# A minibinder for a bacterial response regulator

The target is a bacterial response regulator, or possibly one domain of it.

Target sequence: MARILVIDDENGVRSMLTRLLTHHGHSVRSEPNGKHISEVMEEFAPDLVITDIIMPETDGLETINRLREEYPQVRIIAISGGGLQVSMDHLPMARMLGAELTLSKPIDNEKLLQAVEIVTSD

Starting binder: QRNRYDFTPEEVEEAQPQFLEMIKQYAEKNGSSPEITKKYKKELTKVFKKYIKKLEDTKGLPDDEKKKLQKKATKEFKKDLVKLFKRFKKAVQ

This is the structural model for those sequences.
């Protein structure tokens, strides 16, 4: 059971992730970008942020950098538009960004649930 | 750990292909030209080469100086990435 913030500019992705994670007992809030991240962090206090890296209005990299500096305890899963399905051990990019994992689109439901379990089980 | 500044050149090299793939995927998703993809892959390669060289230049330095220079280089790299992706997103739109 975790409090999960989903940030992705695609309505379909936000809806799918919200339904999937809620059905598995998580509390979910979704946002289309990181413009109001400070308010959302204060209002929702997520344990985990799942965020797209490249977003039209705000830079997902900037959002991750802000989260690392201002909310160092919050775990981050980054979503990219491509690449391999990865574990914590295989994410050189995730390590450089400060994310626990990077997942590629299209998102595999079972891989997402596994990633959330790994990241929040500590 | 989550805000590391002590990456090795080898770790940076391992990450580069994943960043290159992000440029390709974003450009394809938005219907951008192959010329834009090629340009920004080249720009990304320059950002990575600059960072790797700075990390290599710290080899053999005293630990205190090495850590200070690594932290500076990593912060510059993150700023360079943010600027590059901002320009890239604008060019793709």
């Amino acid at each position: 059971m975790a409090r999960i913030l989903v940030i992705d500019d695609e309505n379909g992705v936000r809806s799918m992730l919200t339904r999937l994670l809620t059905h598995h007992g998580h509390s979910v809030r979704s946002e289309p970008n990181g413009k109001h991240i400070s308010e959302v962090m204060e209002e929702f206090a997520p344990d985990l942020v799942i965020t797209d890296i490249i977003m039209p209005e705000t830079d997902g990299l900037e959002t991750i950098n802000r989260l690392r500096e201002e909310y160092p305890q919050v775990r981050i899963i980054a979503i990219s538009g491509g690449g391999l399905q990865v574990s914590m051990d295989h994410l050189p990019m995730a390590r450089m960004l400060g994310a626990e994992l990077t997942l590629s689109k299209p998102i595999d439901n079972e891989k997402l649930l596994q990633a959330v379990e790994i990241v929040t089980s500590d | 750990q989550r805000n590391r500044y002590d990456f090795t050149p080898e770790e940076v090299e391992e990450a580069q292909p994943q960043f290159l793939e992000m440029i390709k995927q974003y450009a394809e998703k938005n219907g951008s030209s192959p010329e834009i993809t090629k340009k920004y892959k080249k720009e990304l390669t320059k950002v990575f080469k600059k960072y790797i060289k700075k990390l290599e230049d710290t080899k053999g330095l005293p630990d205190d100086e090495k850590k200070k220079l690594q932290k500076k280089a990593t912060k510059e790299f993150k700023k360079d990435l943010v600027k590059l992706f901002k320009r890239f997103k604008k060019a793709v739109q």

Every structure and binding outcome here is a computed prediction, with no experiment behind it.

## Helix 1 and the surface around target M93

The first candidate makes the binder replacements Q18->W, M22->L and K89->R. Q18 lies against target P92 and M93, M22 against I53, I54 and M93, and K89 against I54 and M55. With these changes, predicted recognition continues essentially unaltered, so the starting binder remains the working design. W18 spreads over hydrophobic target residues, including I53, L84 and L97, but L22 lets go of M93. Gains and losses may cancel.

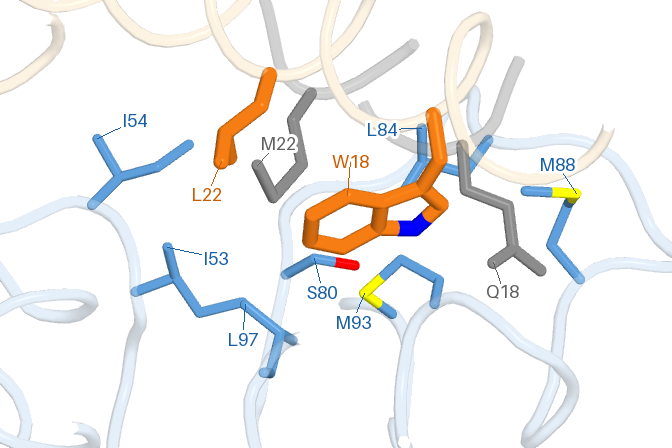
Binder Q18->W and M22->L near target I53, L84 and M93, with old side chains gray, new ones orange and target residues blue. Dashes in these pictures mark polar contacts in a single prediction; the text follows the consensus of the predictions, so the two can differ.

Next come Q18->I, Y26->I and Q93->V. Q18 hydrogen-bonds to the target's M93 backbone, Y26 rests on I54, and Q93 grazes P56. Introducing these lowers predicted binding. The binder shifts, I18 lacks the hydrogen bond, and I26 hardly reaches target I54, so the shorter side chains may fill this surface less well.

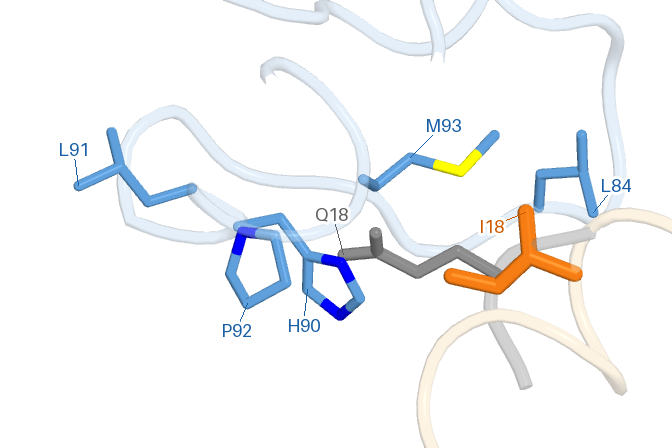
Binder Q18->I beside target L84, H90 and M93.

Q18->W now joins F7->L and F85->Y. F7, in the binder's N-terminal loop, covers target R95 and M96, while F85, on helix 3, covers I54 and L61. Computationally, this candidate compares unfavorably with the working design. L7 keeps its partners and W18 finds target L84 and V86, but Y85 loses I54. Its hydroxyl may suit that nonpolar spot poorly.

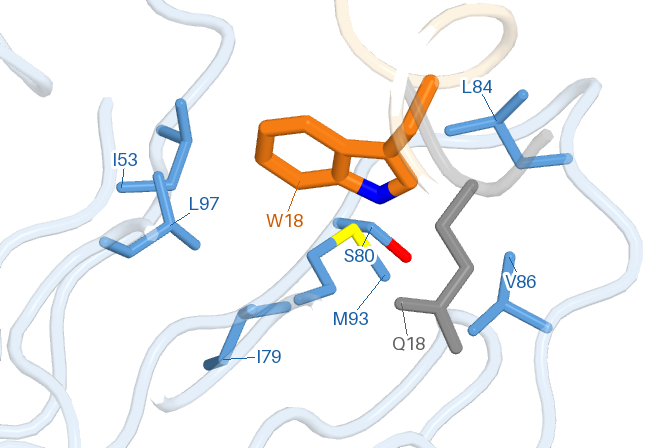
Binder Q18->W among target S80, L84, V86 and M93.

Another candidate combines Q18->W with E14->K and K75->M. E14 forms a salt bridge with target R95, and K75 has no lasting contact. The predicted verdict is destabilizing. K14 cannot pair with the positive arginine, although binder E11 steps in. W18 again finds hydrophobic partners, but binder M22 and Q25 lose contacts, perhaps displaced by its bulk.

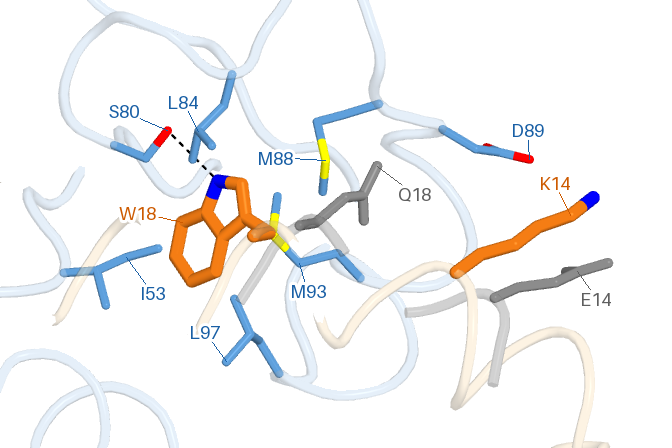
Binder Q18->W and E14->K, with target I53, L84, M88 and M93.

## Where helices 1 and 3 meet the target

E11->K, E14->T and K89->E all alter charge. E11 skims target P92 and M96, E14 pairs with R95, and K89 hydrogen-bonds to the M55 backbone. Swapping these in leaves a far weaker predicted binder, with no reliable placement on the target. Electrostatics could explain it: helix 1 loses its acids near target R95, and E89 would sit near the acidic D59.

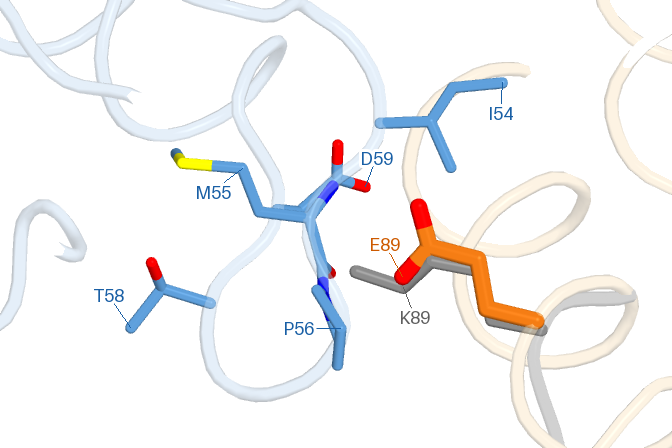
Binder K89->E, overlaid on the earlier pose, near target M55 and D59.

The next replacements are F19->L, K29->L and K78->H. F19 sits on target M93 and L97, K29 pairs with E10, and K78 brushes N65 and M96. Under these, the modelled interface becomes weaker. The binder's position is uncertain, so contacts offer no explanation, though an aromatic ring and a salt bridge are both given up.

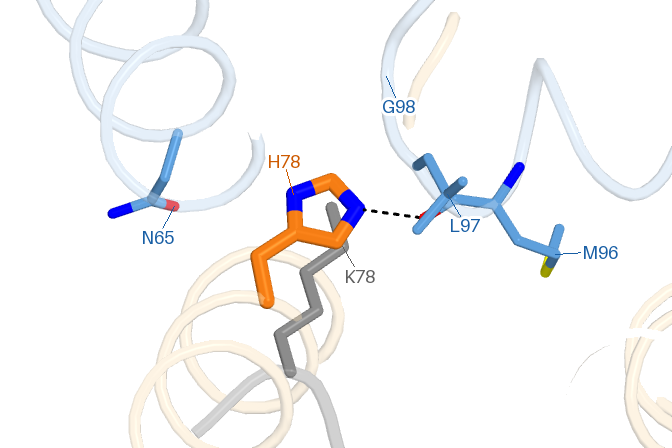
Binder K78->H near target N65, M96 and L97.

Consider Q18->E, F19->R and L81->F. Q18 and F19 share target M93, while L81 lightly touches L61. Should these be made, predicted recognition deteriorates sharply, and no dependable pose emerges. Burying two charged side chains against a hydrophobic patch is a plausible cost.

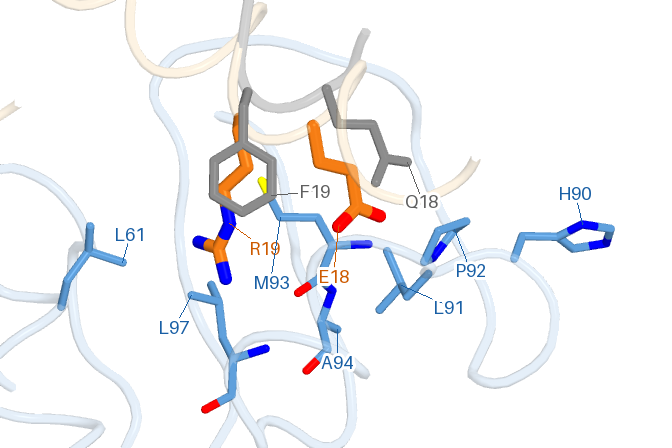
Binder Q18->E and F19->R, overlaid on the earlier pose, around target M93 and L97.

V12->H and F85->M replace the valine on target M96 and the phenylalanine on I54 and L61. Introducing them greatly lowers expected binding, again without a trustworthy pose. Histidine may crowd M96, and flexible methionine may be a poor substitute for a flat ring.

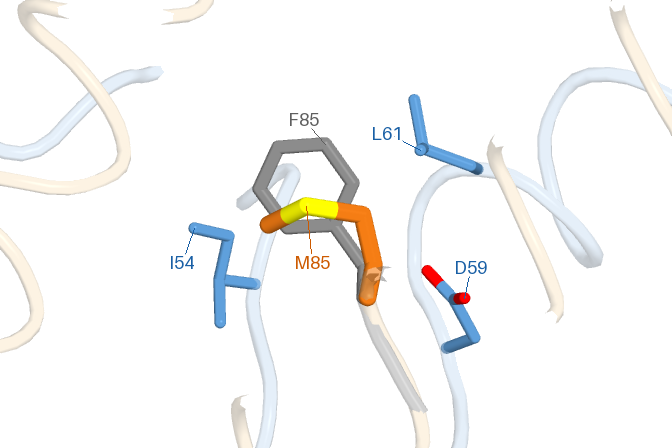
Binder F85->M, overlaid on the earlier pose, beside target I54 and L61.

D6->N changes a loop residue with no steady partner, and K78->R changes the lysine that brushes target N65 and M96. Computationally, this candidate compares very favorably and becomes the working design. N6 still has no steady contact, but R78 hydrogen-bonds to the backbone of target R95 and M96, and its own backbone bonds to N65. Arginine's branched tip can donate to neighboring carbonyls at a helix end. That is the likelier source of the gain, although D6->N is not tested alone.

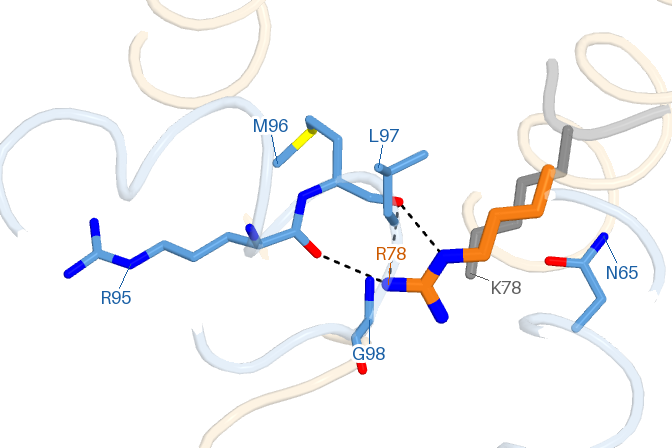
Binder K78->R near target N65, R95 and M96.

The following candidate carries E14->D, R78->K and F85->H. E14 touches target P92, R78 holds the R95 and M96 backbone, and F85 covers I54 and L61. The predicted verdict is strongly destabilizing. D14 keeps its contact, but K78 loses the hydrogen bonds and the more polar H85 loses target I54. Either loss could account for the drop.

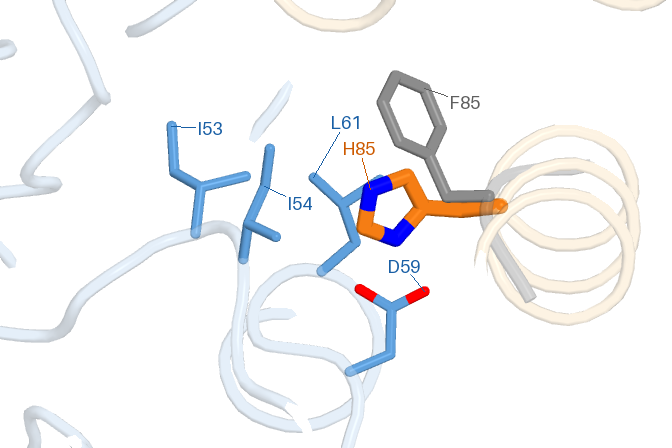
Binder F85->H beside target I54, D59 and L61.

Now take Q18->V, K75->R and K89->R. Q18 meets target H90 and M93, K75 grazes E69, and K89 bonds to the M55 and T58 backbone. Swapping these in leaves an about equally good predicted binder, and they are not kept. R75 and R89 form salt bridges with target E69 and D59, respectively, while positions 18 and 89 give up backbone hydrogen bonds. Exposed salt bridges often add little, since water competes for both partners.

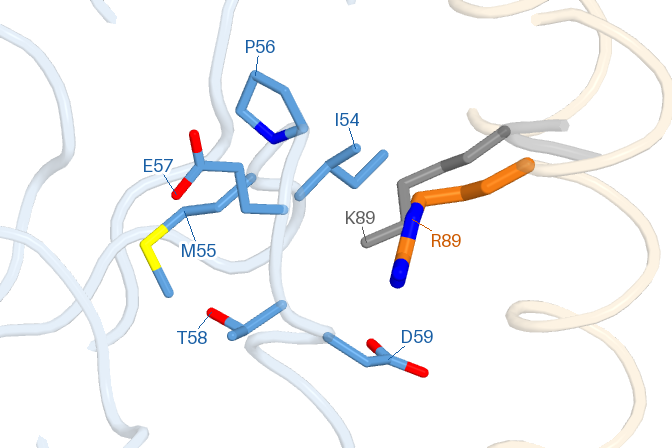
Binder K89->R near target M55, T58 and D59.

## The N-terminal loop and the helices beside it

F7->M, F19->Y and Q93->A come together. F7 covers target R95 and M96, F19 lies on M93, M96 and L97, and Q93 skims P56. Under these replacements, the modelled interface becomes much weaker. M7 and Y19 keep the same partners, so their contacts do not explain the drop. Binder M22 and F85 lose contact with target I53 and I54, respectively, which suggests looser packing nearby.

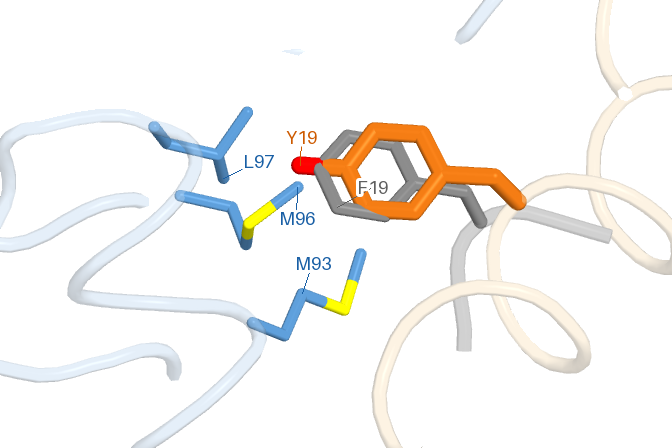
Binder F19->Y against target M93, M96 and L97.

F7->R and V82->Y replace the ring on target R95 and M96 and the valine on L61 and E62. Should both be made, predicted recognition deteriorates markedly. R7 bonds to the target's R95 backbone, but binder R78 loses its own bond there, and Y82 keeps only L61. The arginines may compete, or tyrosine may be too large for the valine's space.

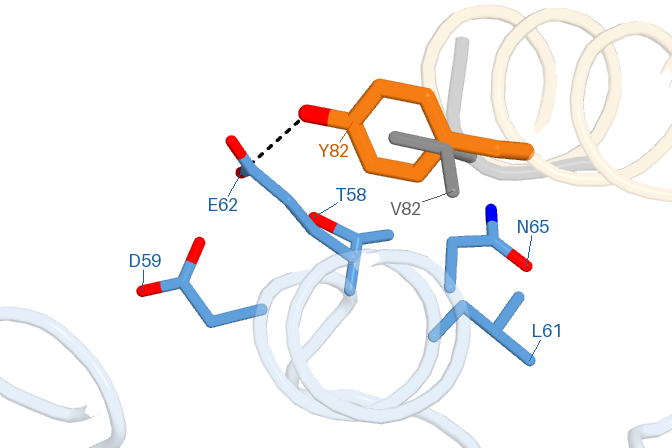
Binder V82->Y beside target L61, E62 and N65.

Next are R4->P, F19->L and K79->F. R4 pairs with target E100 and bonds to the P72 backbone, F19 spans M93, M96 and L97, and K79 grazes N65. Introducing these lowers predicted binding. P4 makes neither polar link, L19 reaches only target M93, and F79 adds nothing new. Reduced contact at positions 4 and 19 is the likely cost.

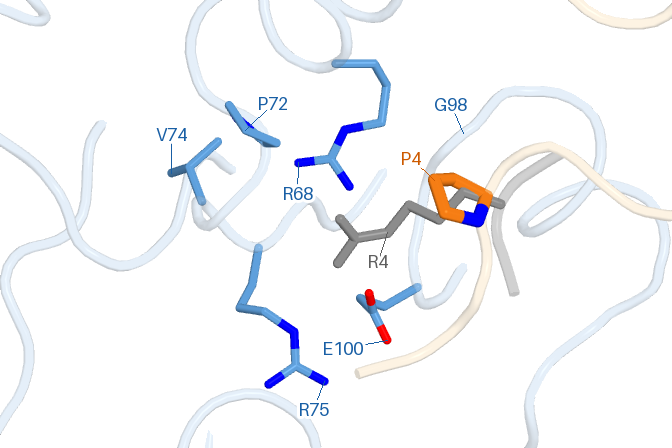
Binder R4->P near target R68, P72 and E100.

Another candidate has R4->Y, V12->S and K89->R. Besides pairing with target E100, R4 sits close to the like-charged R68 and R75. V12 touches M96, and K89 lies on I54. Computationally, this binder compares favorably and becomes the working design. Y4 lies against target R68, R95 and G98 and hydrogen-bonds to E100, plausibly easing repulsion while keeping a polar link. S12 retains target M96, and R89 adds a salt bridge to D59. The credit cannot be divided, though K89->R also appeared in two neutral candidates.

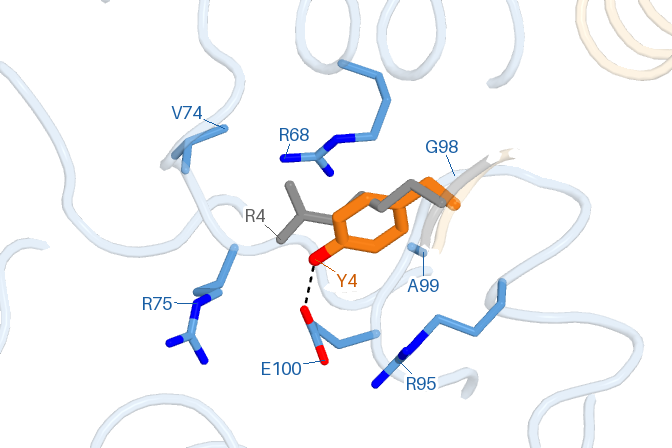
Binder R4->Y among target R68, R95, G98 and E100.

Y4->R is then combined with L81->F and F85->W. Y4 bonds to target E100, L81 skims L61 and L97, and F85 covers I54 and L61. The predicted verdict is destabilizing. Both new rings contact the hydrophobic surface, but binder Q18, M22 and K29 lose partners, as if the bulk nudged helix 1 aside. R4 also restores positive charge beside target R68 and R75, which may contribute.

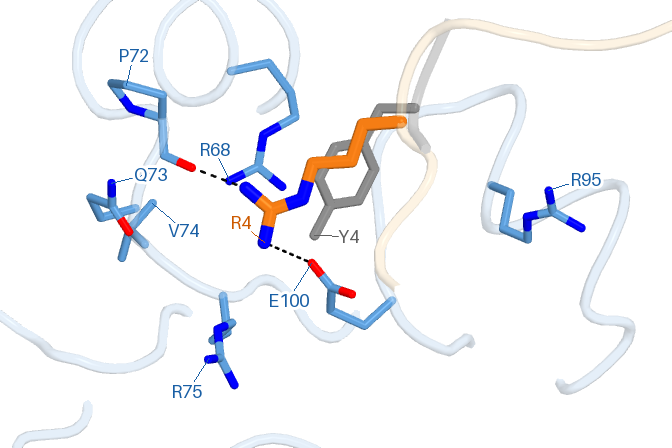
Binder Y4->R near target R68, R75 and E100.

## Helix 1 and the loop around target L84

Q18->F, E21->D and S32->A alter a residue on target L84 and M93, one grazing G82, and one with no steady partner. Swapping them in leaves a binder predicted to be about as good, so the working design stays. F18 extends to target V86 and L91, and D21 bonds to the G83 and L84 backbone. Why the added contacts bring no gain is unclear.

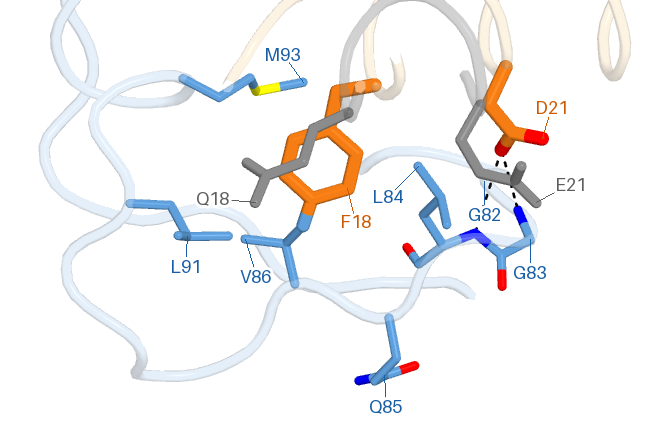
Binder Q18->F and E21->D near target G83, L84, V86 and L91.

## What this target wants

The best design overall carries R4->Y, D6->N, V12->S, K78->R and K89->R. Its modelled interface is confident, and it is predicted to bind far better than the starting binder.

Final binder: QRNYYNFTPEESEEAQPQFLEMIKQYAEKNGSSPEITKKYKKELTKVFKKYIKKLEDTKGLPDDEKKKLQKKATKEFRKDLVKLFKRFRKAVQ

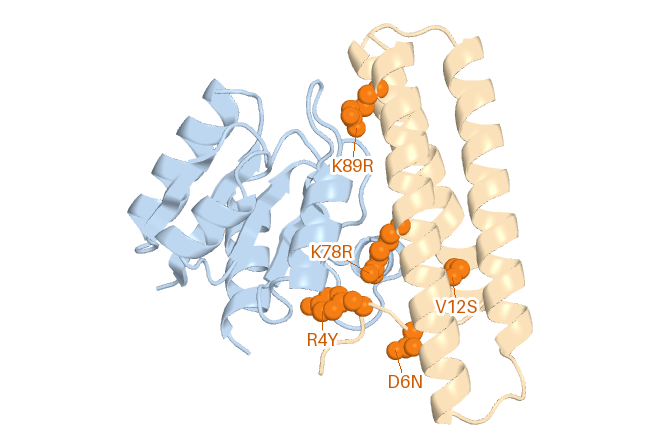
The final complex, with the target pale blue, the binder pale orange and side chains that differ from the start as orange spheres.

The predictions favor a hydrophobic center: binder F7, F19, M22, Y26, V82 and F85 over target I53, I54, L61, M93, M96 and L97, with F48, Y51 and F77 also surrounding M96. Phenylalanine appears preferred at binder positions 7, 19 and 85. Every candidate replacing one of them fares worse, though always with other changes present. Position 18 is more tolerant, accepting valine, phenylalanine or tryptophan in some combinations without a predicted gain.

At the rim, the predictions favor arginine at binder position 78 to hold the backbone of target R95 and M96. They also favor a neutral, hydrogen-bonding ring at position 4, between target R68 and E100, and accommodate lysine or arginine at position 89, near D59.

They argue against burying charge near target M93, making helix 1 more positive near R95, placing an acid near D59, or enlarging the side chains over L61. Extra contacts alone do not ensure better predicted binding, especially when neighboring residues lose theirs.